User: My target is the PLAT domain of rat DENN domain-containing protein 5A: IPYHILIVPSKKLGGSMFTANPWICISGELGETQILQIPRNVLEMTFECQNLGKLTTVQIGHDNSGLYAKWLVEYVMVRNEITGHTYKFPCGRWLGKGMDDGSLERVLV

My starting design is a 76-residue minibinder: MEFELINKTRYPFPREILRFAREQIRQLEREAGRPLRATIYIEEVILGGRPKHAFTLRIYNRGEVIFKVTLFLPIN

Predicted starting complex, target first:
Amino acid sequence: IPYHILIVPSKKLGGSMFTANPWICISGELGETQILQIPRNVLEMTFECQNLGKLTTVQIGHDNSGLYAKWLVEYVMVRNEITGHTYKFPCGRWLGKGMDDGSLERVLV
Amino acid sequence: MEFELINKTRYPFPREILRFAREQIRQLEREAGRPLRATIYIEEVILGGRPKHAFTLRIYNRGEVIFKVTLFLPIN
């Protein structure tokens, strides 16, 4: 099943440069994806995997590499391309040391 | 790894995409315990009414596709 993934970062000041390497993991009632590494200049992708059922969470993070390892993600959208079901996973928090709660990753519901 | 590059456009493969592809192949080779074959190709598509480059990575184990992702980038 192809899952279409859209990551929407914030355009707020201080988040315009990002040097770290992001990753994502999508979970549903029937299973979860492997951790998918993402090129940092890619915000939209289709990943084919097993049927995950009703999607439950998205875990998104980065490896804290480079000088500007902070990332503000507004939300992640995931669409099951077979059924057309679309899920929105809000984030709205910084991922980075010294930002918000200091976490490099978050589980989005 | 055996890695084939197919470019259907006039644009070069971005370095970040090739780095991603090699890292993903290496990860799956560790899990499989053997060298794997992969292809990546770039084509121009329309997504959301806008032209984009689509980079499709397929990784094979014994002739079966075990990993498939398409990455979309705006043109320019």

Where does it sit?

Expert: Binder strand 4 pairs with the target's backbone at Glu44, Thr46 and Glu48, while binder helix 1 covers the target loop around Pro39. All structures and binding effects here come from computation rather than measurement. Each variant is compared with the reference, the best design so far.

User: What does p.Phe20Trp/p.Ile40Leu do to the binder?

Expert: It is predicted to bind more tightly and becomes the reference. Binder Phe20 rests against target Gln37 and Pro39, whereas tryptophan covers Ile38 and Pro39 and, with its ring NH, can hydrogen-bond to the Gln37 backbone. That is the likelier cause, since binder position 40 makes no lasting contact, but neither replacement is isolated.

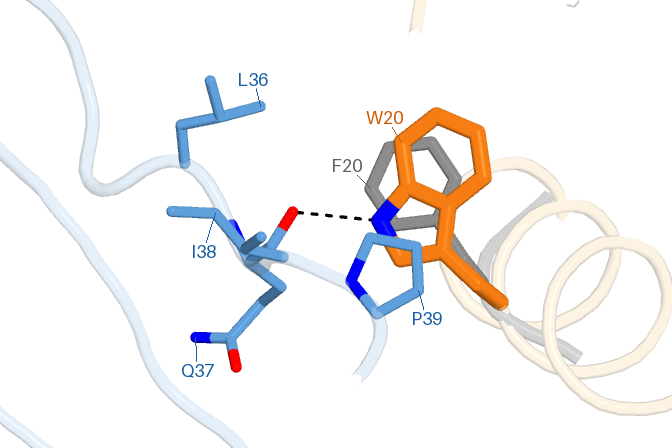
The p.Phe20Trp replacement, old side chain gray and new orange, with target Leu36, Gln37, Ile38 and Pro39 in blue. Only one of the repeated predictions is pictured each time, with dashes for its possible hydrogen bonds; a bond that most other predictions lack is treated as absent in the text.

User: And p.Trp20Ile/p.Leu73Tyr?

Expert: Predicted binding is weaker. Isoleucine still touches the loop but cannot hydrogen-bond to target Gln37. Tyrosine keeps leucine's contact with target Val42 and adds a bond to Asn41, which apparently does not compensate.

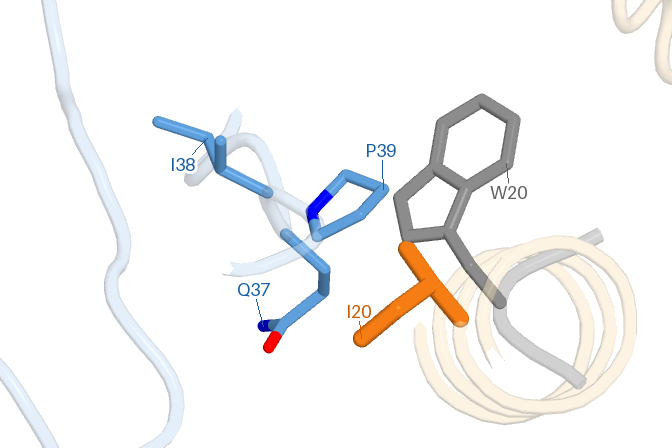
The p.Trp20Ile replacement beside target Gln37, Ile38 and Pro39.

User: What about p.Trp20Phe/p.Glu31Thr/p.Phe72Asn?

Expert: A large predicted loss. Binder Asn72 preserves the strand pairing but lacks the ring that lies against target His4 and Met45, and Phe20 gives up the bond to target Gln37. Both may contribute, while binder position 31 has no stable contact.

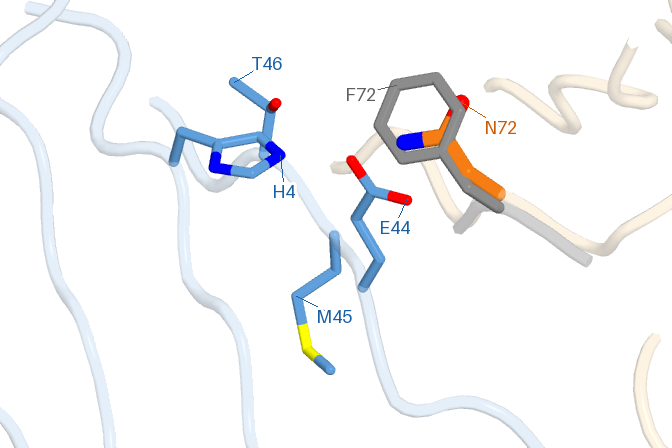
The p.Phe72Asn replacement beside target His4, Glu44, Met45 and Thr46.

User: How does p.Phe72Tyr fare?

Expert: It scores slightly above the reference and is carried forward. The ring keeps its contacts with target His4, Glu44 and Met45, and the added hydroxyl hydrogen-bonds to Thr46, plausibly explaining the gain.

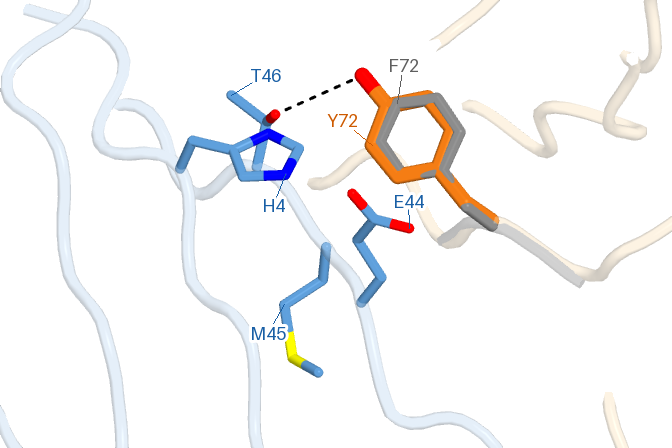
The p.Phe72Tyr replacement beside target His4, Glu44, Met45 and Thr46.

User: And p.Tyr41Val?

Expert: It is predicted to be neutral, so the reference stays. Neither side chain at this position in binder strand 2 engages the target consistently.

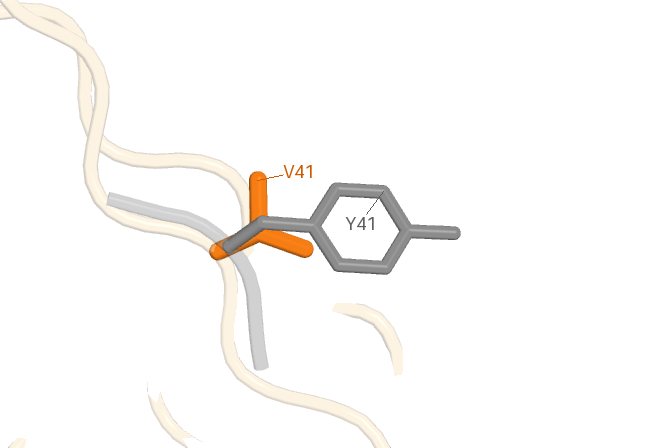
The p.Tyr41Val replacement, with no target residue near enough to draw.

User: What about p.Arg15Pro/p.Trp20Phe/p.Val69Ile?

Expert: Predicted binding is about the same. The bond to target Gln37 goes, as does binder Glu16's salt bridge to target Arg40. Binder Ile69, like valine, meets target Phe47, and binder Phe67 gains contacts with target Gln34 and Phe47, perhaps offsetting those losses. Binder position 15 stays off the interface.

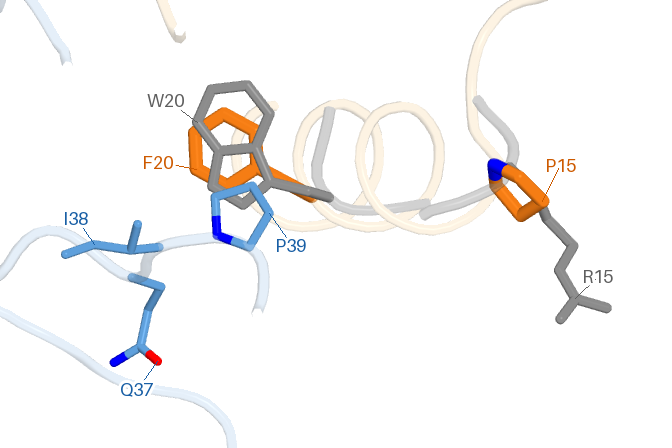
The p.Trp20Phe and p.Arg15Pro replacements with target Gln37, Ile38 and Pro39.

User: And just p.Trp20Phe/p.Val69Ile?

Expert: It scores level with the reference. Much the same exchange of contacts occurs, suggesting that the proline matters little.

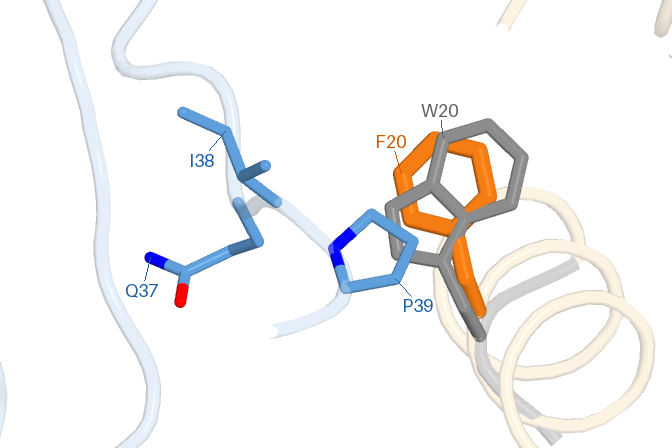
The p.Trp20Phe replacement beside target Gln37, Ile38 and Pro39.

User: What does p.Gln24Arg do?

Expert: There is no appreciable predicted change. Binder Gln24, in helix 1, only grazes target Gln37, while arginine hydrogen-bonds to Gln34. Such a bond may gain little over bonding to water.

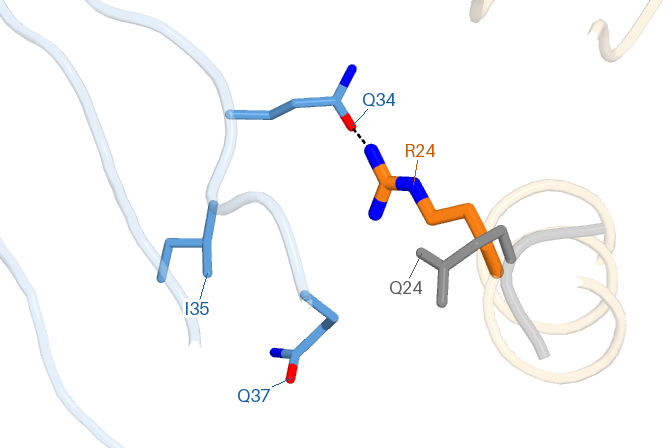
The p.Gln24Arg replacement beside target Gln34, Ile35 and Gln37.

User: How about p.Phe3Leu/p.Trp20Phe/p.Val69Ile?

Expert: This is predicted to be neutral and is not kept. Binder position 3 lies off the interface. Losing the bond to target Gln37 may again be balanced by binder Ile69 and Phe67 nestling around target Phe47.

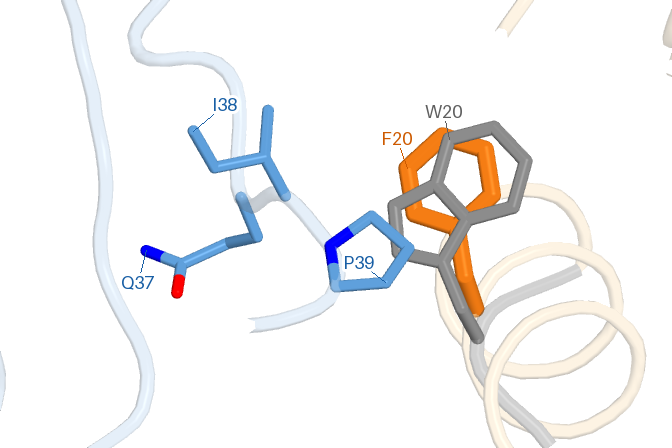
The p.Trp20Phe replacement with target Gln37, Ile38 and Pro39.

User: And p.Glu16Gln/p.Leu71Tyr?

Expert: It is predicted to bind far more weakly. Glutamine trades the salt bridge with target Arg40 for a backbone hydrogen bond. Tyrosine retains leucine's contacts with target Pro39 and Val42 and bonds to the Gln37 backbone, while binder Trp20 loses its own bond there. Crowding, the lost charge or both could be responsible.

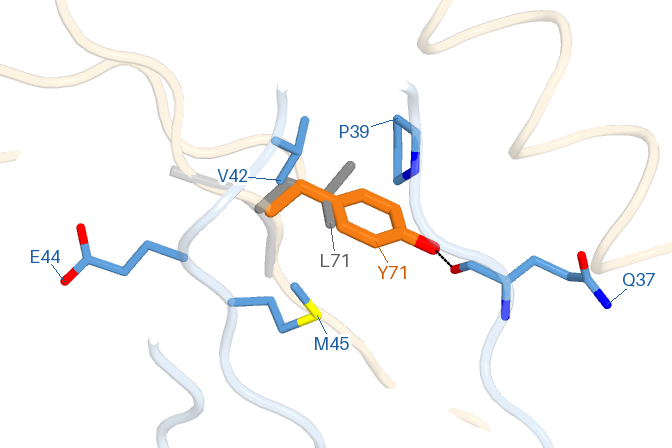
The p.Leu71Tyr replacement among target Gln37, Pro39, Val42, Glu44 and Met45.

User: What happens with p.Glu16Trp/p.Tyr72Val?

Expert: It scores far below the reference. Tryptophan lies against target Pro39, Asn41 and Val42 but forfeits the Arg40 salt bridge. Valine holds none of tyrosine's contacts, even the backbone pairing with target Glu44. The binder shifts on the target, possibly because two anchors go together.

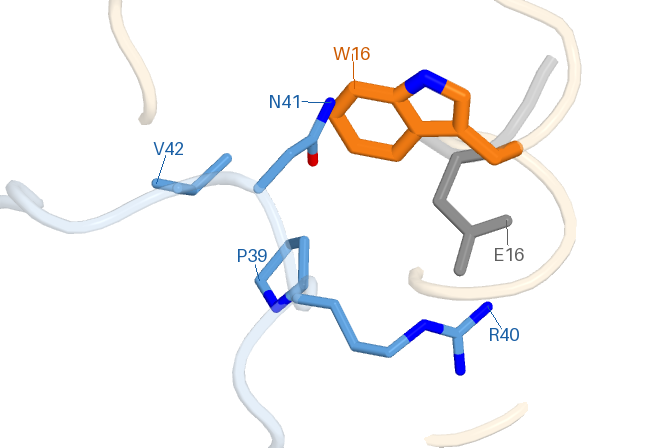
The p.Glu16Trp replacement beside target Pro39, Arg40, Asn41 and Val42.

User: And p.Gln24Lys/p.Lys68Arg/p.Tyr72Phe?

Expert: A slight predicted loss. Binder position 24 remains marginal, and Arg68 keeps lysine's salt bridge to target Glu48. Phenylalanine drops the hydrogen bond to target Thr46, which could account for the result, given tyrosine's earlier small advantage.

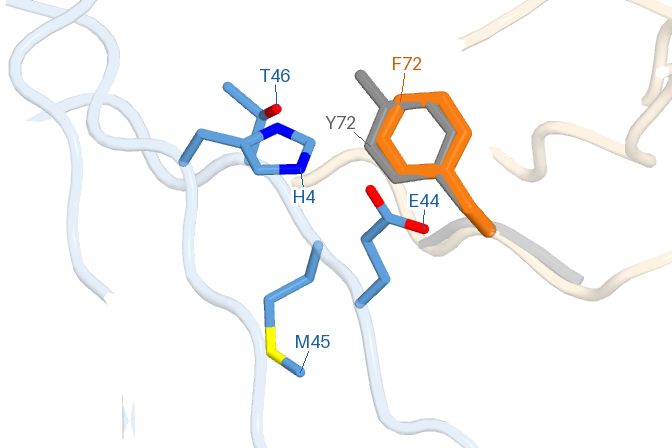
The p.Tyr72Phe replacement beside target His4, Glu44, Met45 and Thr46.

User: What about p.Gln27Arg/p.Glu31Arg/p.Val69Ile?

Expert: Predicted binding is slightly stronger, and all three replacements enter the reference. From helix positions that had no lasting contact, binder Arg27 hydrogen-bonds to target Gln34 and binder Arg31 brushes it. Binder Ile69 stays against target Phe47, while binder Phe67 gains contacts with target Gln34 and Phe47. No single replacement can take the credit.

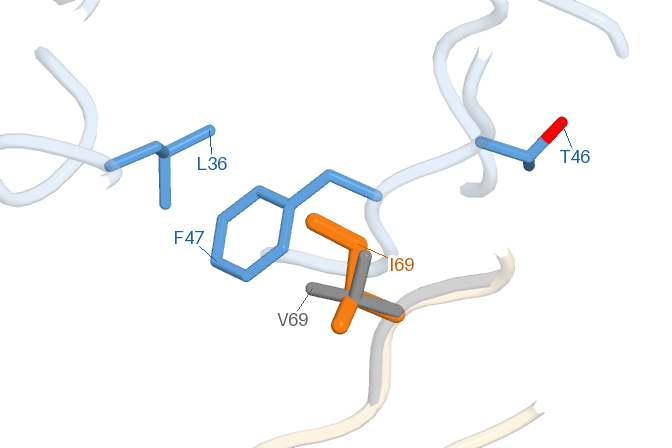
The p.Val69Ile replacement beside target Leu36, Thr46 and Phe47.

User: How does p.Leu47Tyr/p.Thr70Leu compare?

Expert: It scores about the same. In binder strand 2, tyrosine keeps leucine's contacts and adds hydrogen bonds to target His4 and Glu81, but binder Tyr72 loses touch with that histidine, perhaps cancelling the benefit. Binder position 70 pairs with target Thr46 through its backbone either way.

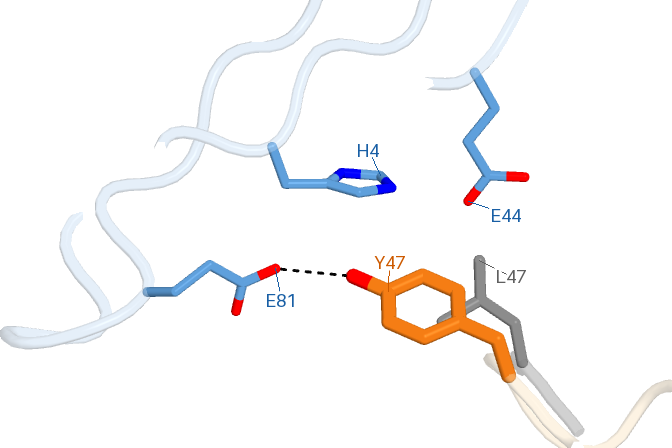
The p.Leu47Tyr replacement beside target His4, Glu44 and Glu81.

User: And p.Trp20Met/p.Phe67Lys?

Expert: This is predicted to be strongly deleterious. Of tryptophan's target partners, methionine retains only Pro39. Lysine merely skims target Phe47, where phenylalanine rested against both it and Gln34. Stripping aromatic rings from two largely nonpolar patches probably explains the drop.

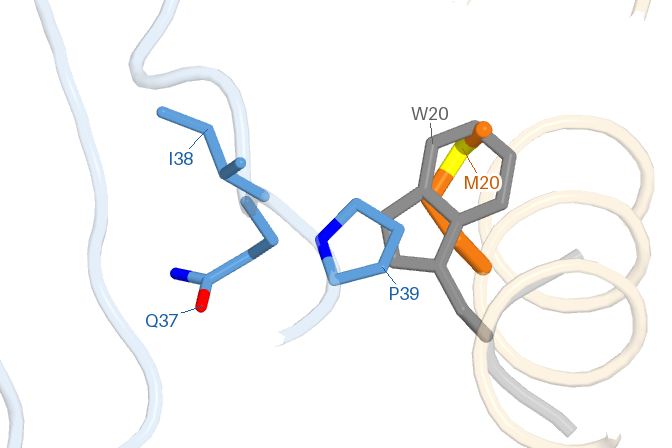
The p.Trp20Met replacement beside target Gln37, Ile38 and Pro39.

User: What about p.Trp20Tyr/p.Gln24Tyr/p.Arg31Asn?

Expert: It is predicted to bind more weakly. Binder Tyr20 preserves the bond to target Gln37, and binder Tyr24 adds packing against target Leu36 and Gln37. However, binder positions 27, 31 and 67 all lose touch with target Gln34, which may outweigh the additions.

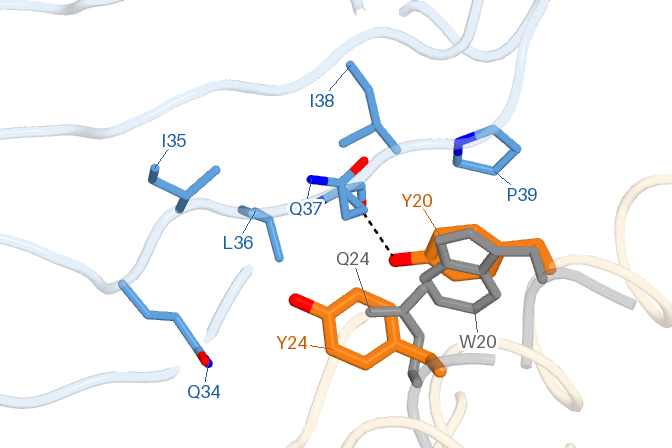
The p.Trp20Tyr and p.Gln24Tyr replacements along target Gln34 to Pro39.

User: And p.Gln24Ser/p.Leu73Val?

Expert: Predicted binding is essentially unchanged. Serine gives up a faint contact with target Gln37, and valine only just reaches Val42, which leucine rests against. Binder Arg27 also loses its bond to target Gln34, so none of these contacts seems essential.

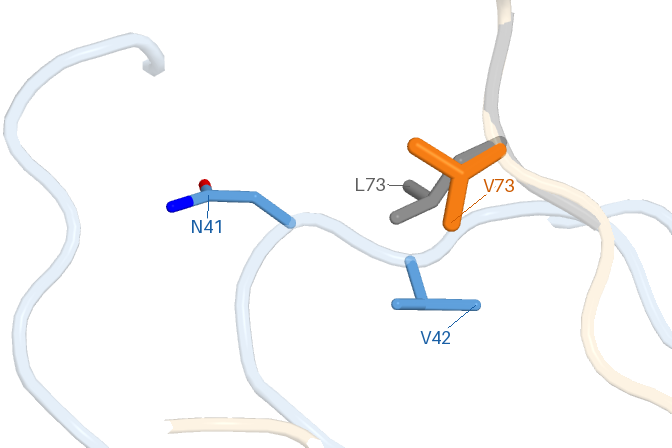
The p.Leu73Val replacement beside target Asn41 and Val42.

User: What does p.Tyr72Ala do?

Expert: It scores below the reference. Alanine keeps the backbone pairing with target Glu44 but loses His4, Met45 and Thr46, and binder Leu47 also loses its contacts. This single replacement suggests that the ring supplies something strand pairing alone cannot.

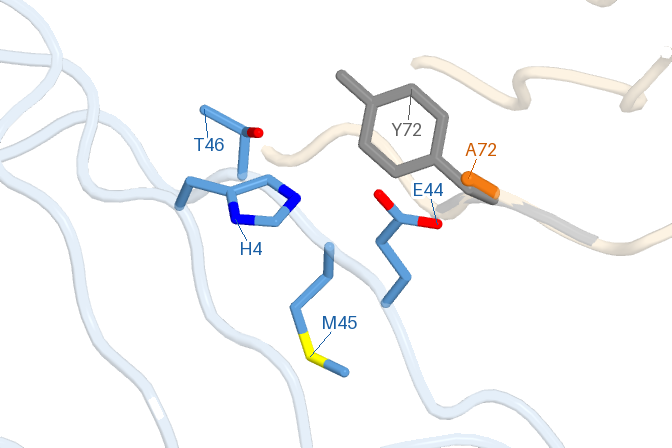
The p.Tyr72Ala replacement beside target His4, Glu44, Met45 and Thr46.

User: And p.Trp20Phe/p.Lys68Arg?

Expert: A predicted loss. Arginine reproduces lysine's contacts with target Glu48, whereas phenylalanine loses the Gln37 bond and the Ile38 contact. Binder Ile69 may have masked that cost earlier but is now already in the reference. An effect of the arginine cannot be excluded.

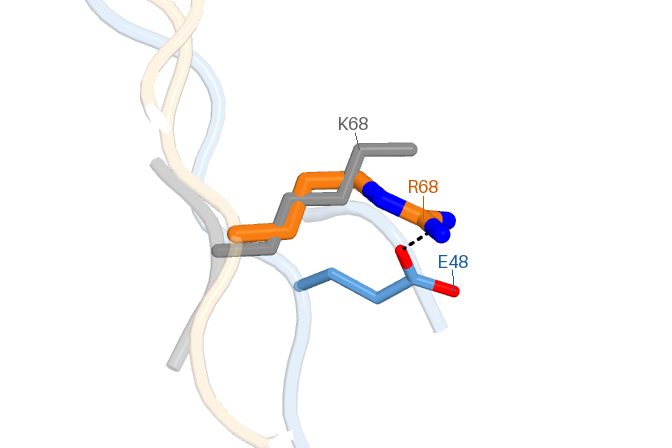
The p.Lys68Arg replacement beside target Glu48.

User: Which design is best overall?

Expert: The one carrying p.Phe20Trp/p.Gln27Arg/p.Glu31Arg/p.Ile40Leu/p.Val69Ile/p.Phe72Tyr. It scores far above the start, and its interface is predicted with confidence.

Its sequence is: MEFELINKTRYPFPREILRWAREQIRRLERRAGRPLRATLYIEEVILGGRPKHAFTLRIYNRGEVIFKITLYLPIN

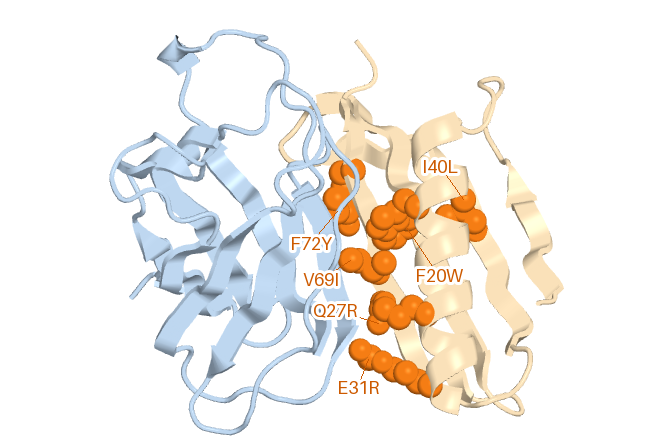
The whole complex, target pale blue and binder pale orange, with side chains that differ from the start as orange spheres.

User: What does this target want from a binder?

Expert: The predictions favor a strand paired with target Glu44, Thr46 and Glu48, supported by aromatic side chains. Tyrosine does best at binder position 72, covering target His4 and Met45 while bonding to Thr46. Tryptophan is favored at binder position 20, covering target Ile38 and Pro39 while bonding to the Gln37 backbone.

They also favor nonpolar binder residues at 67 and 69 against target Phe47, and leucine at 71 against target Pro39 and Val42. Around these, binder Glu16, Lys68 and Arg27 meet target Arg40, Glu48 and Gln34 respectively, though none of these positions is varied alone.

The predictions disfavor small side chains at binder position 72 and, from combined replacements only, nonaromatic residues at 20, lysine at 67, tyrosine at 71 and loss of the acid at 16. Extra hydrogen bonds from binder positions 24 and 47 bring no evident predicted gain.